# Designing a minibinder against a DUF3768 protein

A phenylalanine projects from a helix of the target, a DUF3768 domain-containing protein from Alphaproteobacteria, with an arginine one turn away on either side. A 66-residue minibinder surrounds its ring with two helices and extends its tail to a nearby target strand. All structures and binding effects described here come from computation, not experiment.

Target sequence: MGDQEQKTLAQRTGRIRELNDRLRQRHEGRVVITRGIASLPVATVARVLFAVRDFAAFDARNDPHGEGDMGRVEVDGHECWFRIDYFSADLESGSPDPADENITTRVMTILLAEEL

Starting binder: MPLSASERRKRMNEMAENSGARIKVLSENQVLVFDPSTGKWELKTFSDEEELEEYVGYQLLKRIRQ

Backbone model:
């Protein structure tokens, strides 16, 4: 892989990360909670939303591709995850290009660890 | 690297705008929330930011899909 191709991949990965951060931090996209999350006390679910907003513990082990698309928070004794998935605009298939927000519907799901 | 209080409030307001929740965070302890029964924005005051965030989270959750 040539030097220009590596720089282009890095730029694409950085754009994906930026769009994922916007969704996680600012809800710029679709946010969904599972039934398991919804069954928790309302105050706990609110705290989960803000723990996800504030999540910053990405590293090479848990985010080896640098997209910032998945992570774990623990709130009130519950192990929760967020996961960002990239769909085509009509939600019928995977996105053809997750770096292109015009053709991607980005969905963040917040779920309990046992629901993975 | 922790978010400043100002940045946390900015993100809460962006989260509310993007979800369609009718709430505006004014400070670390005050919000405006729209009451559809009166048709008016109502000021609510909290003892601290933690209580404010729990309230804002509740308002966001009304808009978040299962």
């Amino acid at each position: 892989m040539g030097d220009q191709e590596q720089k282009t991949l890095a730029q694409r990965t950085g754009r994906i990360r930026e769009l994922n951060d916007r969704l996680r931090q600012r809800h710029e996209g679709r946010v969904v909670i599972t039934r398991g999350i919804a069954s928790l006390p309302v105050a706990t679910v609110a705290r989960v939303l803000f723990a996800v907003r504030d999540f910053a513990a990405f590293d090479a082990r848990n985010d080896p591709h640098g997209e910032g698309d998945m992570g774990r928070v623990e709130v009130d004794g519950h192990e929760c995850w967020f996961r960002i998935d990239y769909f085509s605009a009509d939600l019928e298939s995977g996105s053809p290009d997750p770096a292109d927000e015009n053709i991607t519907t980005r969905v963040m799901t917040i779920l309990l660890a046992e629901e993975l | 690297m922790p978010l400043s209080a100002s940045e946390r409030r900015k993100r809460m307001n962006e989260m509310a705008e993007n979800s369609g929740a009718r709430i505006k965070v004014l400070s670390e302890n005050q919000v405006l929330v729209f009451d559809p029964s009166t048709g008016k924005w109502e000021l609510k005051t909290f003892s601290d930011e933690e209580e404010l965030e729990e309230y804002v989270g509740y308002q966001l959750l009304k808009r978040i899909r299962q």

That ring is target Phe50, flanked by Arg47 and Arg53. Every substitution is made in the binder, on the best design so far.

## Trial 1: p.Glu53Lys and p.Ile64Thr

Binder Glu53 lies against target Phe50 and pairs with Arg53, while binder Ile64 nestles among target Val31, Val32, Ile33 and Leu49. If lysine and threonine replace them, binding is predicted to weaken greatly. The binder cannot be placed reliably. Charge repulsion and lost hydrophobic surface may both contribute.

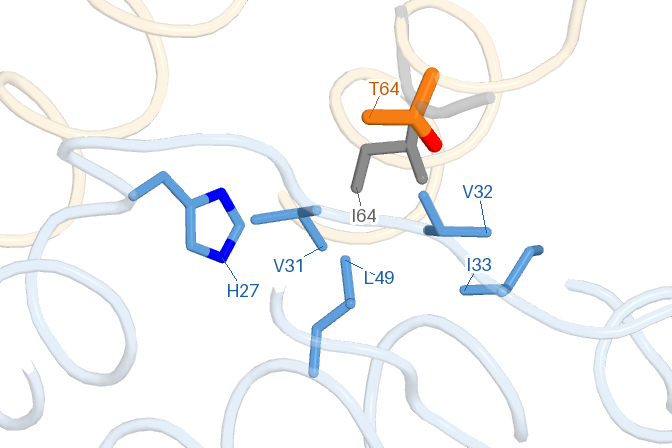
Binder p.Ile64Thr overlaid on the earlier complex, with the old side chain gray, the new one orange and target His27, Val31, Val32, Ile33 and Leu49 blue. These views use one predicted model apiece and draw its polar contacts as dashes; a bond that most other predictions lack is treated as absent in the text.

## Trial 2: p.Asn18Trp and p.Gly57Ile

Binder Asn18 hydrogen-bonds to the backbone of target Arg26 and touches His27; binder Gly57 grazes target Ala46, Leu49 and Phe50. The variant's predicted affinity falls sharply. The binder shifts, and neither new residue holds a contact, perhaps because the added bulk does not fit.

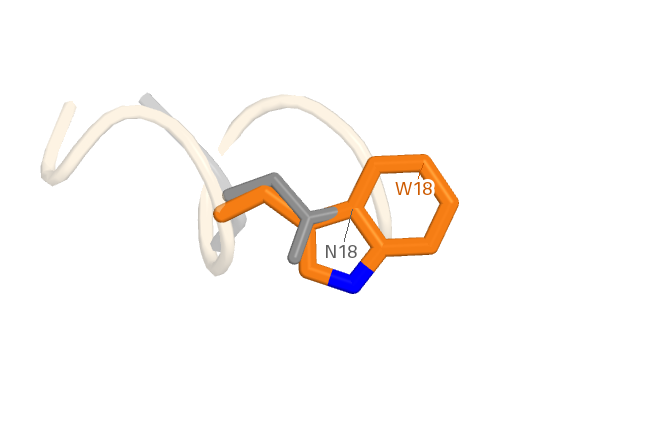
The binder site of p.Asn18Trp.

## Trial 3: p.Asn18Glu and p.Gln66Tyr

Binder Asn18 changes again, now with Gln66, which skims target Val32, Ile33, Thr34 and Ala38. The variant is modelled as a far worse binder than the best design so far. Its placement is uncertain. A glutamate side chain cannot donate a hydrogen bond as asparagine does, which may matter beside the target backbone.

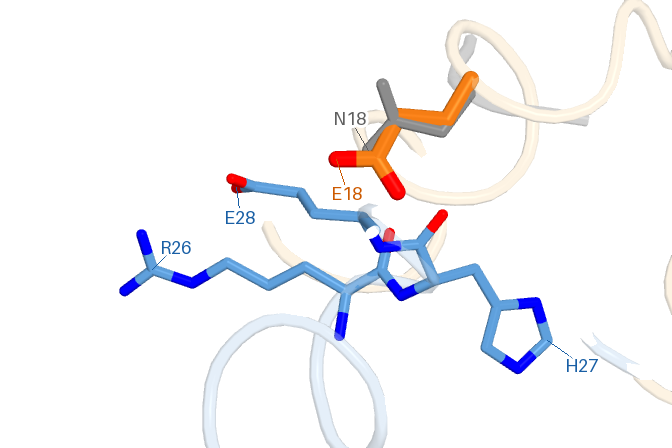
Binder p.Asn18Glu overlaid beside target Arg26, His27 and Glu28.

## Trial 4: p.Glu14Val and p.Asn18Gln

Binder Glu14 and Asn18 both hold target Arg26, one by a salt bridge and the other through its backbone. With valine and glutamine introduced, binding is expected to weaken severely. No dependable arrangement emerges. Valine removes the charge, and glutamine's extra methylene may misplace the amide.

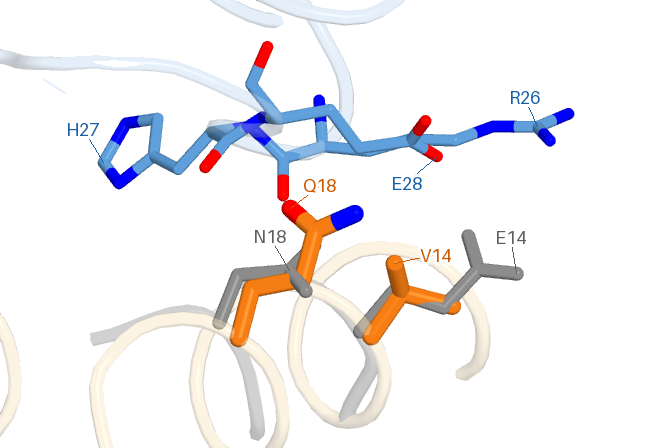
Binder p.Asn18Gln and p.Glu14Val overlaid beside target Arg26, His27 and Glu28.

## Trial 5: p.Asn18Tyr, p.Glu53Val and p.Glu54Trp

Binder Asn18, Glu53 and Glu54 make polar links to target Arg26, Arg53 and Arg47, respectively. The variant's computed affinity drops steeply. Its contacts cannot be assigned, but exchanging these links for largely nonpolar surface plausibly leaves the arginines without partners.

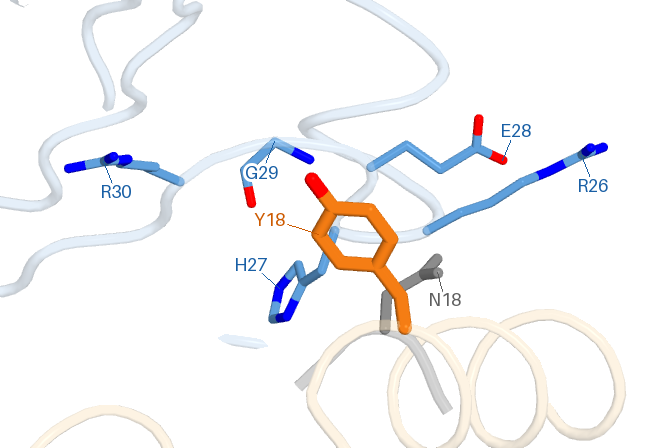
Binder p.Asn18Tyr overlaid beside target Arg26, His27, Glu28, Gly29 and Arg30.

## Trial 6: p.Leu3Gly and p.Leu61Met

Binder Leu3 brushes target Asp54, and binder Leu61 rests on target Val45 and Leu49. The variant is predicted to bind less well than the best design so far. Glycine makes no lasting contact, and methionine keeps only Val45, suggesting that branched leucine fills this patch better.

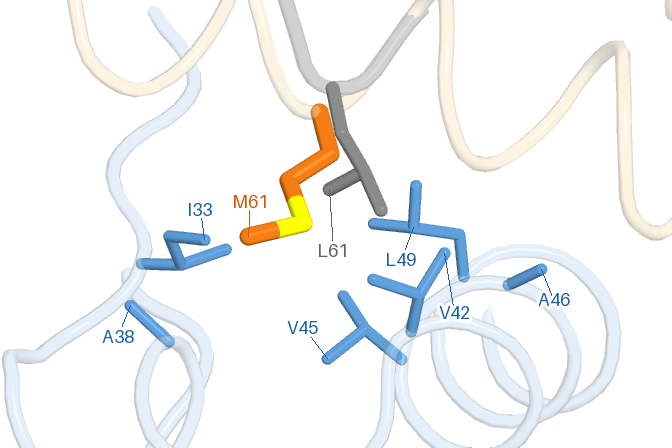
Binder p.Leu61Met with target Ile33, Ala38, Val42, Val45, Ala46 and Leu49.

## Trial 7: p.Leu3Lys, p.Met12Glu and p.Arg65Phe

Binder Leu3 changes alongside Met12, which touches target Phe50, and Arg65, whose backbone hydrogen-bonds to that of target Ile33. If all three substitutions are introduced, predicted binding stays about the same. None of the new residues engages the target, but the binder shifts and its Lys24 meets target Ala38, so a different fit may compensate. The starting design is retained.

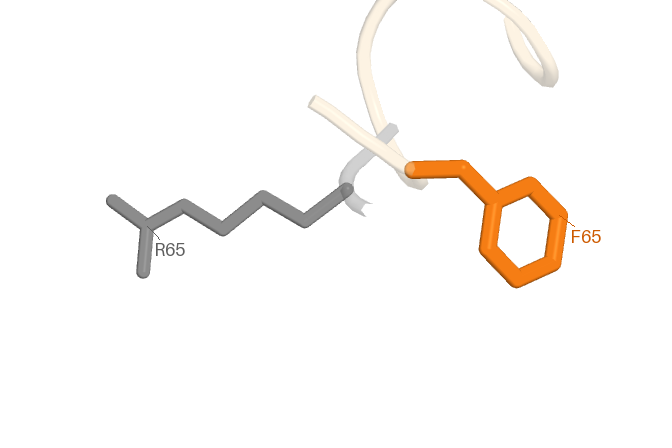
The binder site of p.Arg65Phe.

## Trial 8: p.Arg8Tyr, p.Glu53Asp and p.Glu54Val

Binder Arg8 lies against the like-charged target Arg53, while the two binder glutamates pair with target Arg53 and Arg47. The variant's modelled affinity decreases greatly. All three positions disengage as the binder moves, bringing its Lys40 and Trp41 against target Thr34 and Ile33. Aspartate preserves the charge but may lack the reach.

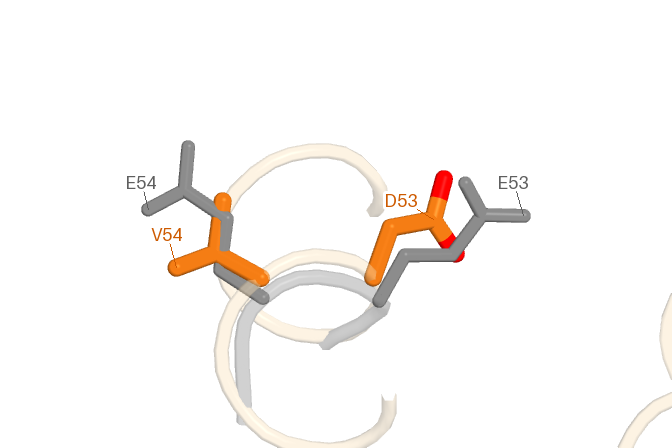
The binder sites of p.Glu53Asp and p.Glu54Val.

## Trial 9: p.Arg11Gln, p.Glu54Leu and p.Ile64Leu

In the binder, Arg11 touches target Gln25 and Arg53, Glu54 pairs with target Arg47, and Ile64 spans the target strand and Leu49. The variant is computed to be a worse binder than the best design so far.

Binder Gln11 keeps only target Arg53, Leu54 meets target Ala43 and Arg47, and Arg65 gains target Arg30. Binder Leu64 loses target Val32 and Ile33, so a looser hold on the strand may contribute.

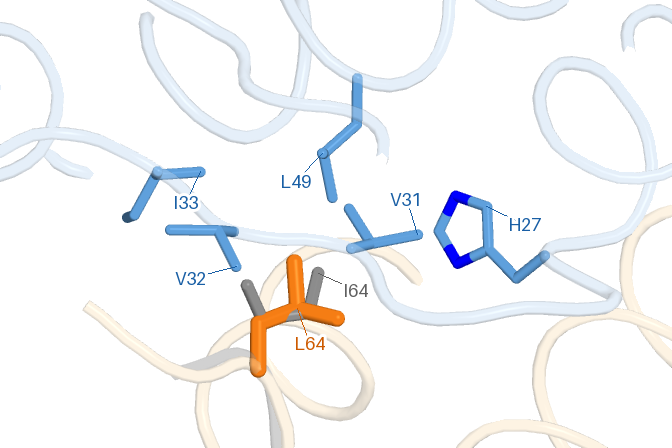
Binder p.Ile64Leu with target His27, Val31, Val32, Ile33 and Leu49.

## Trial 10: p.Glu14Gln and p.Leu60Phe

Binder Glu14 forms a salt bridge with target Arg26, and binder Leu60 adjoins target Phe50. If glutamine and phenylalanine are introduced, binding is predicted to weaken. Both still touch their partners, but the salt bridge disappears. That loss is a likely cost, though the larger ring could also be responsible.

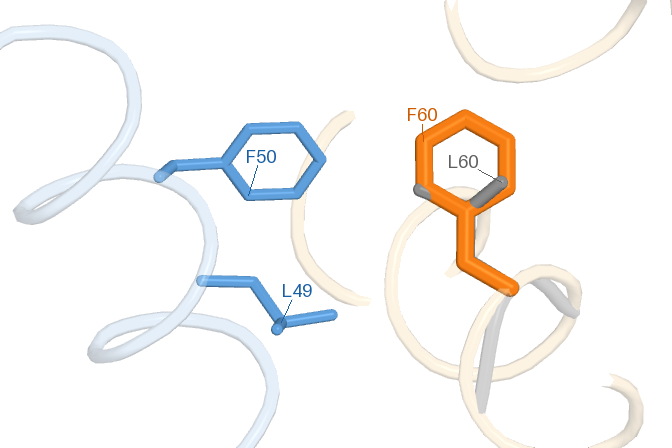
Binder p.Leu60Phe with target Leu49 and Phe50.

## Trial 11: p.Lys10Glu and p.Arg65Gln

Binder Lys10 has no persistent target partner, and binder Arg65 bonds to target Ile33 backbone to backbone. The variant's predicted affinity increases, and both substitutions are carried forward. Glu10 stays free and Gln65 preserves the bond, so these contacts do not explain the gain. Less positive charge may suit this arginine-rich site.

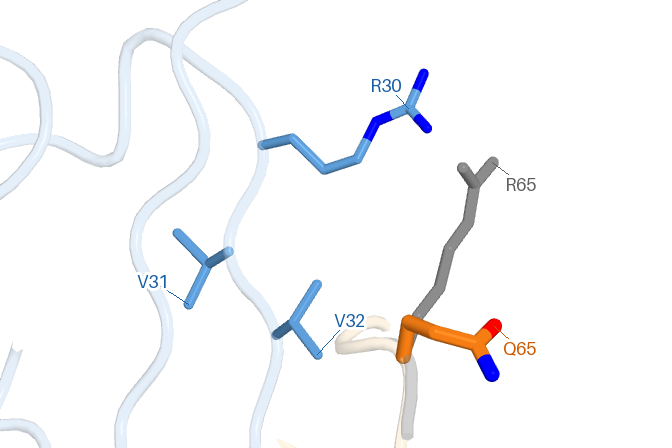
Binder p.Arg65Gln with target Arg30, Val31 and Val32.

## Trial 12: p.Arg11Gln and p.Ile64Leu

Binder Arg11 sits against target Gln25 and Arg53, near Arg26, while binder Ile64 still covers the strand. The variant is modelled as a much poorer binder than the best design so far. Binder Gln11 hydrogen-bonds to Gln25 and touches both arginines, but binder Met15 loses target Arg53. Leucine again misses target Val32 and Ile33, suggesting that the position of the side-chain branch matters.

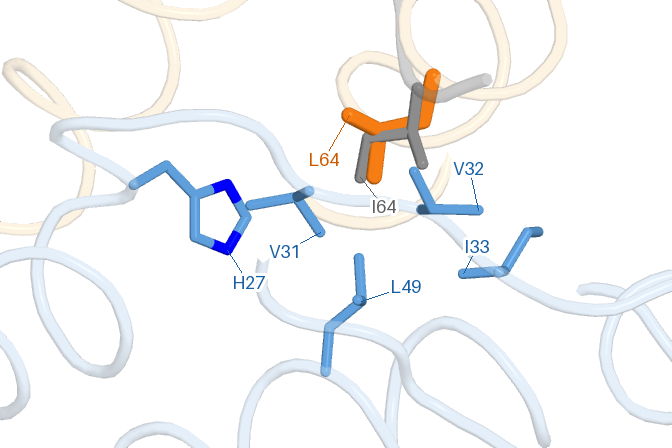
Binder p.Ile64Leu beside target His27, Val31, Val32, Ile33 and Leu49.

## Trial 13: p.Met12Phe, p.Glu53Asn and p.Gln65Arg

Binder Met12 and Glu53 border target Phe50, and binder Gln65 bonds to target Ile33. With these substitutions, binding is expected to weaken greatly. The binder sits differently, with all three positions disengaged. Losing the acid that pairs with target Arg53 is one possible cause.

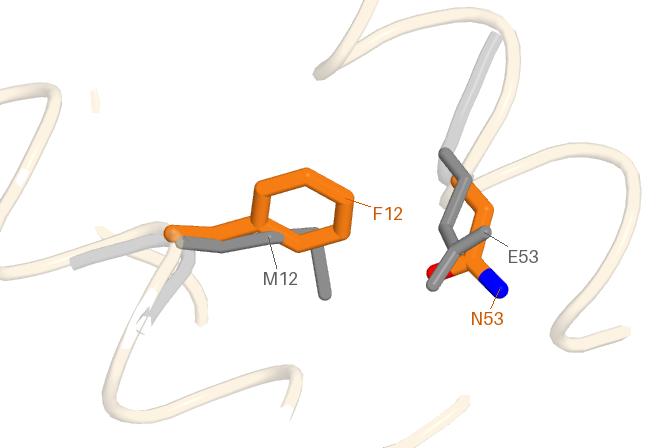
The binder sites of p.Glu53Asn and p.Met12Phe.

## Trial 14: p.Asn18Ser, p.Ile64Phe and p.Gln66Ile

In the binder, Asn18 now contacts target Arg26, His27 and Glu28, Ile64 holds the strand, and Gln66 leans on target Ile33 and Ala38. The variant's computed affinity falls sharply. The binder adopts another arrangement, in which none of these positions keeps a contact. Serine may be too short, or phenylalanine too large.

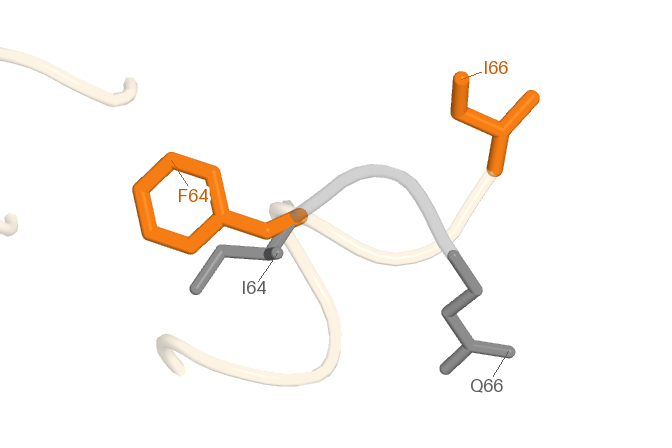
The binder sites of p.Ile64Phe and p.Gln66Ile.

## Trial 15: p.Ser6Ala, p.Asn29Thr and p.Gln30Glu

Binder Ser6 in the first helix, Asn29 in a loop and Gln30 in a strand all lack stable target contacts. The variant is predicted to bind better than the best design so far, and it is carried forward. The new residues make no such contacts either. Alanine's helix preference or the added negative charge might help indirectly.

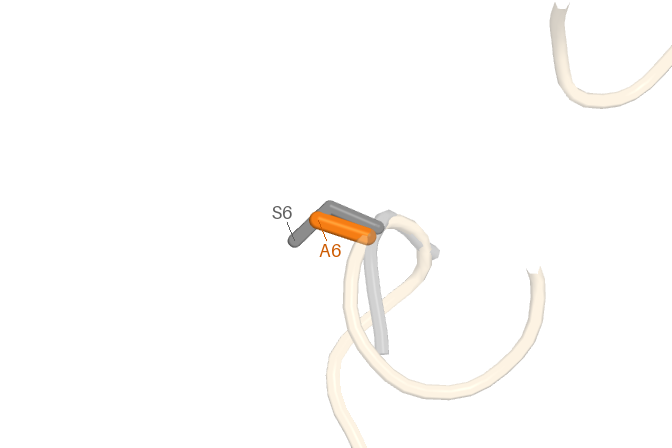
The binder site of p.Ser6Ala.

## Trial 16: p.Arg11Gln, p.Met12Tyr and p.Glu54Leu

Binder Arg11 now hydrogen-bonds to target Gln25 and the Arg53 backbone; binder Met12 and Glu54 meet target Phe50 and Arg47. If these substitutions are introduced, predicted binding weakens severely. The binder lies differently, and all three positions lose their partners. Missing hydrogen bonds or crowding at Phe50 could be responsible.

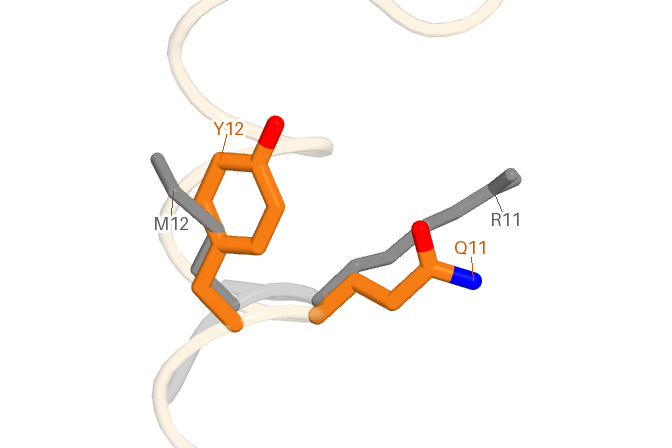
The binder sites of p.Arg11Gln and p.Met12Tyr.

## Trial 17: p.Leu32Asp and p.Glu54Leu

Binder Leu32, on a strand, has no regular target partner, while binder Glu54 pairs with target Arg47. The variant's predicted affinity increases, and both substitutions are kept. Binder Asp32 stays free, and Leu54 lies against target Ala43 and Arg47. Nonpolar contact along the arginine's stem may replace the salt bridge, but neither substitution is tested alone, and Leu54 also occurs in the unfavorable trials 9 and 16.

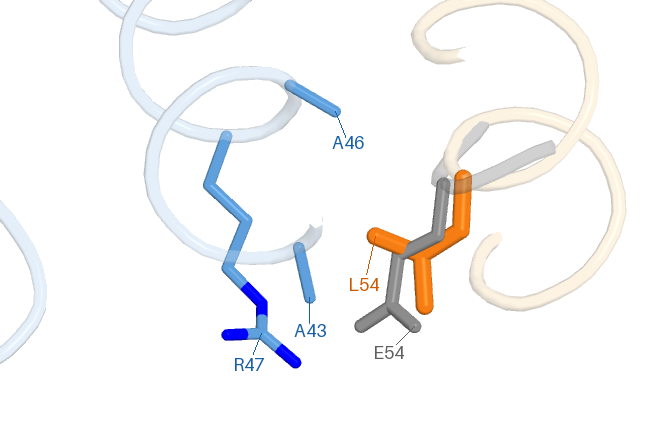
Binder p.Glu54Leu with target Ala43, Ala46 and Arg47.

## The resulting design

The best design overall combines p.Ser6Ala, p.Lys10Glu, p.Asn29Thr, p.Gln30Glu, p.Leu32Asp, p.Glu54Leu and p.Arg65Gln. It is predicted to bind far better than the start, through a confidently modelled interface.

Final binder: MPLSAAERRERMNEMAENSGARIKVLSETEVDVFDPSTGKWELKTFSDEEELELYVGYQLLKRIQQ

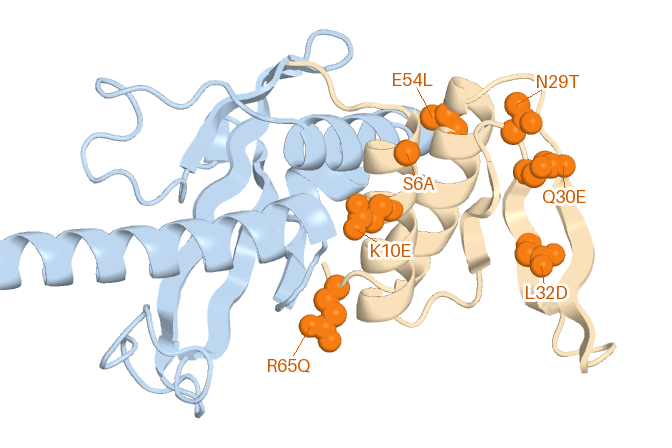
The final complex, with the target pale blue, the binder pale orange and side chains that differ from the start as orange spheres.

## What this target wants from a binder

The predictions favor a nonpolar collar around target Phe50, formed by binder Met12, Met15, Val56 and Leu60, with Tyr58 and Leu61 continuing along the target helix. At the target strand, they favor isoleucine at binder position 64 and a backbone hydrogen bond from position 65, where glutamine suffices.

Around this core, they favor binder Glu14 and Glu53 opposite target Arg26 and Arg53, binder Asn18 at the target Arg26 backbone, and binder Arg11 beside target Gln25. Binder position 54 can be leucine, and a more negative overall charge appears helpful.

The changes to avoid are chiefly replacements of binder Asn18 or Glu53, which always accompany a large predicted loss, followed by replacements of Ile64 or Arg11 and perhaps added bulk at Gly57. Because every trial combines substitutions, each of these single-position preferences remains an inference.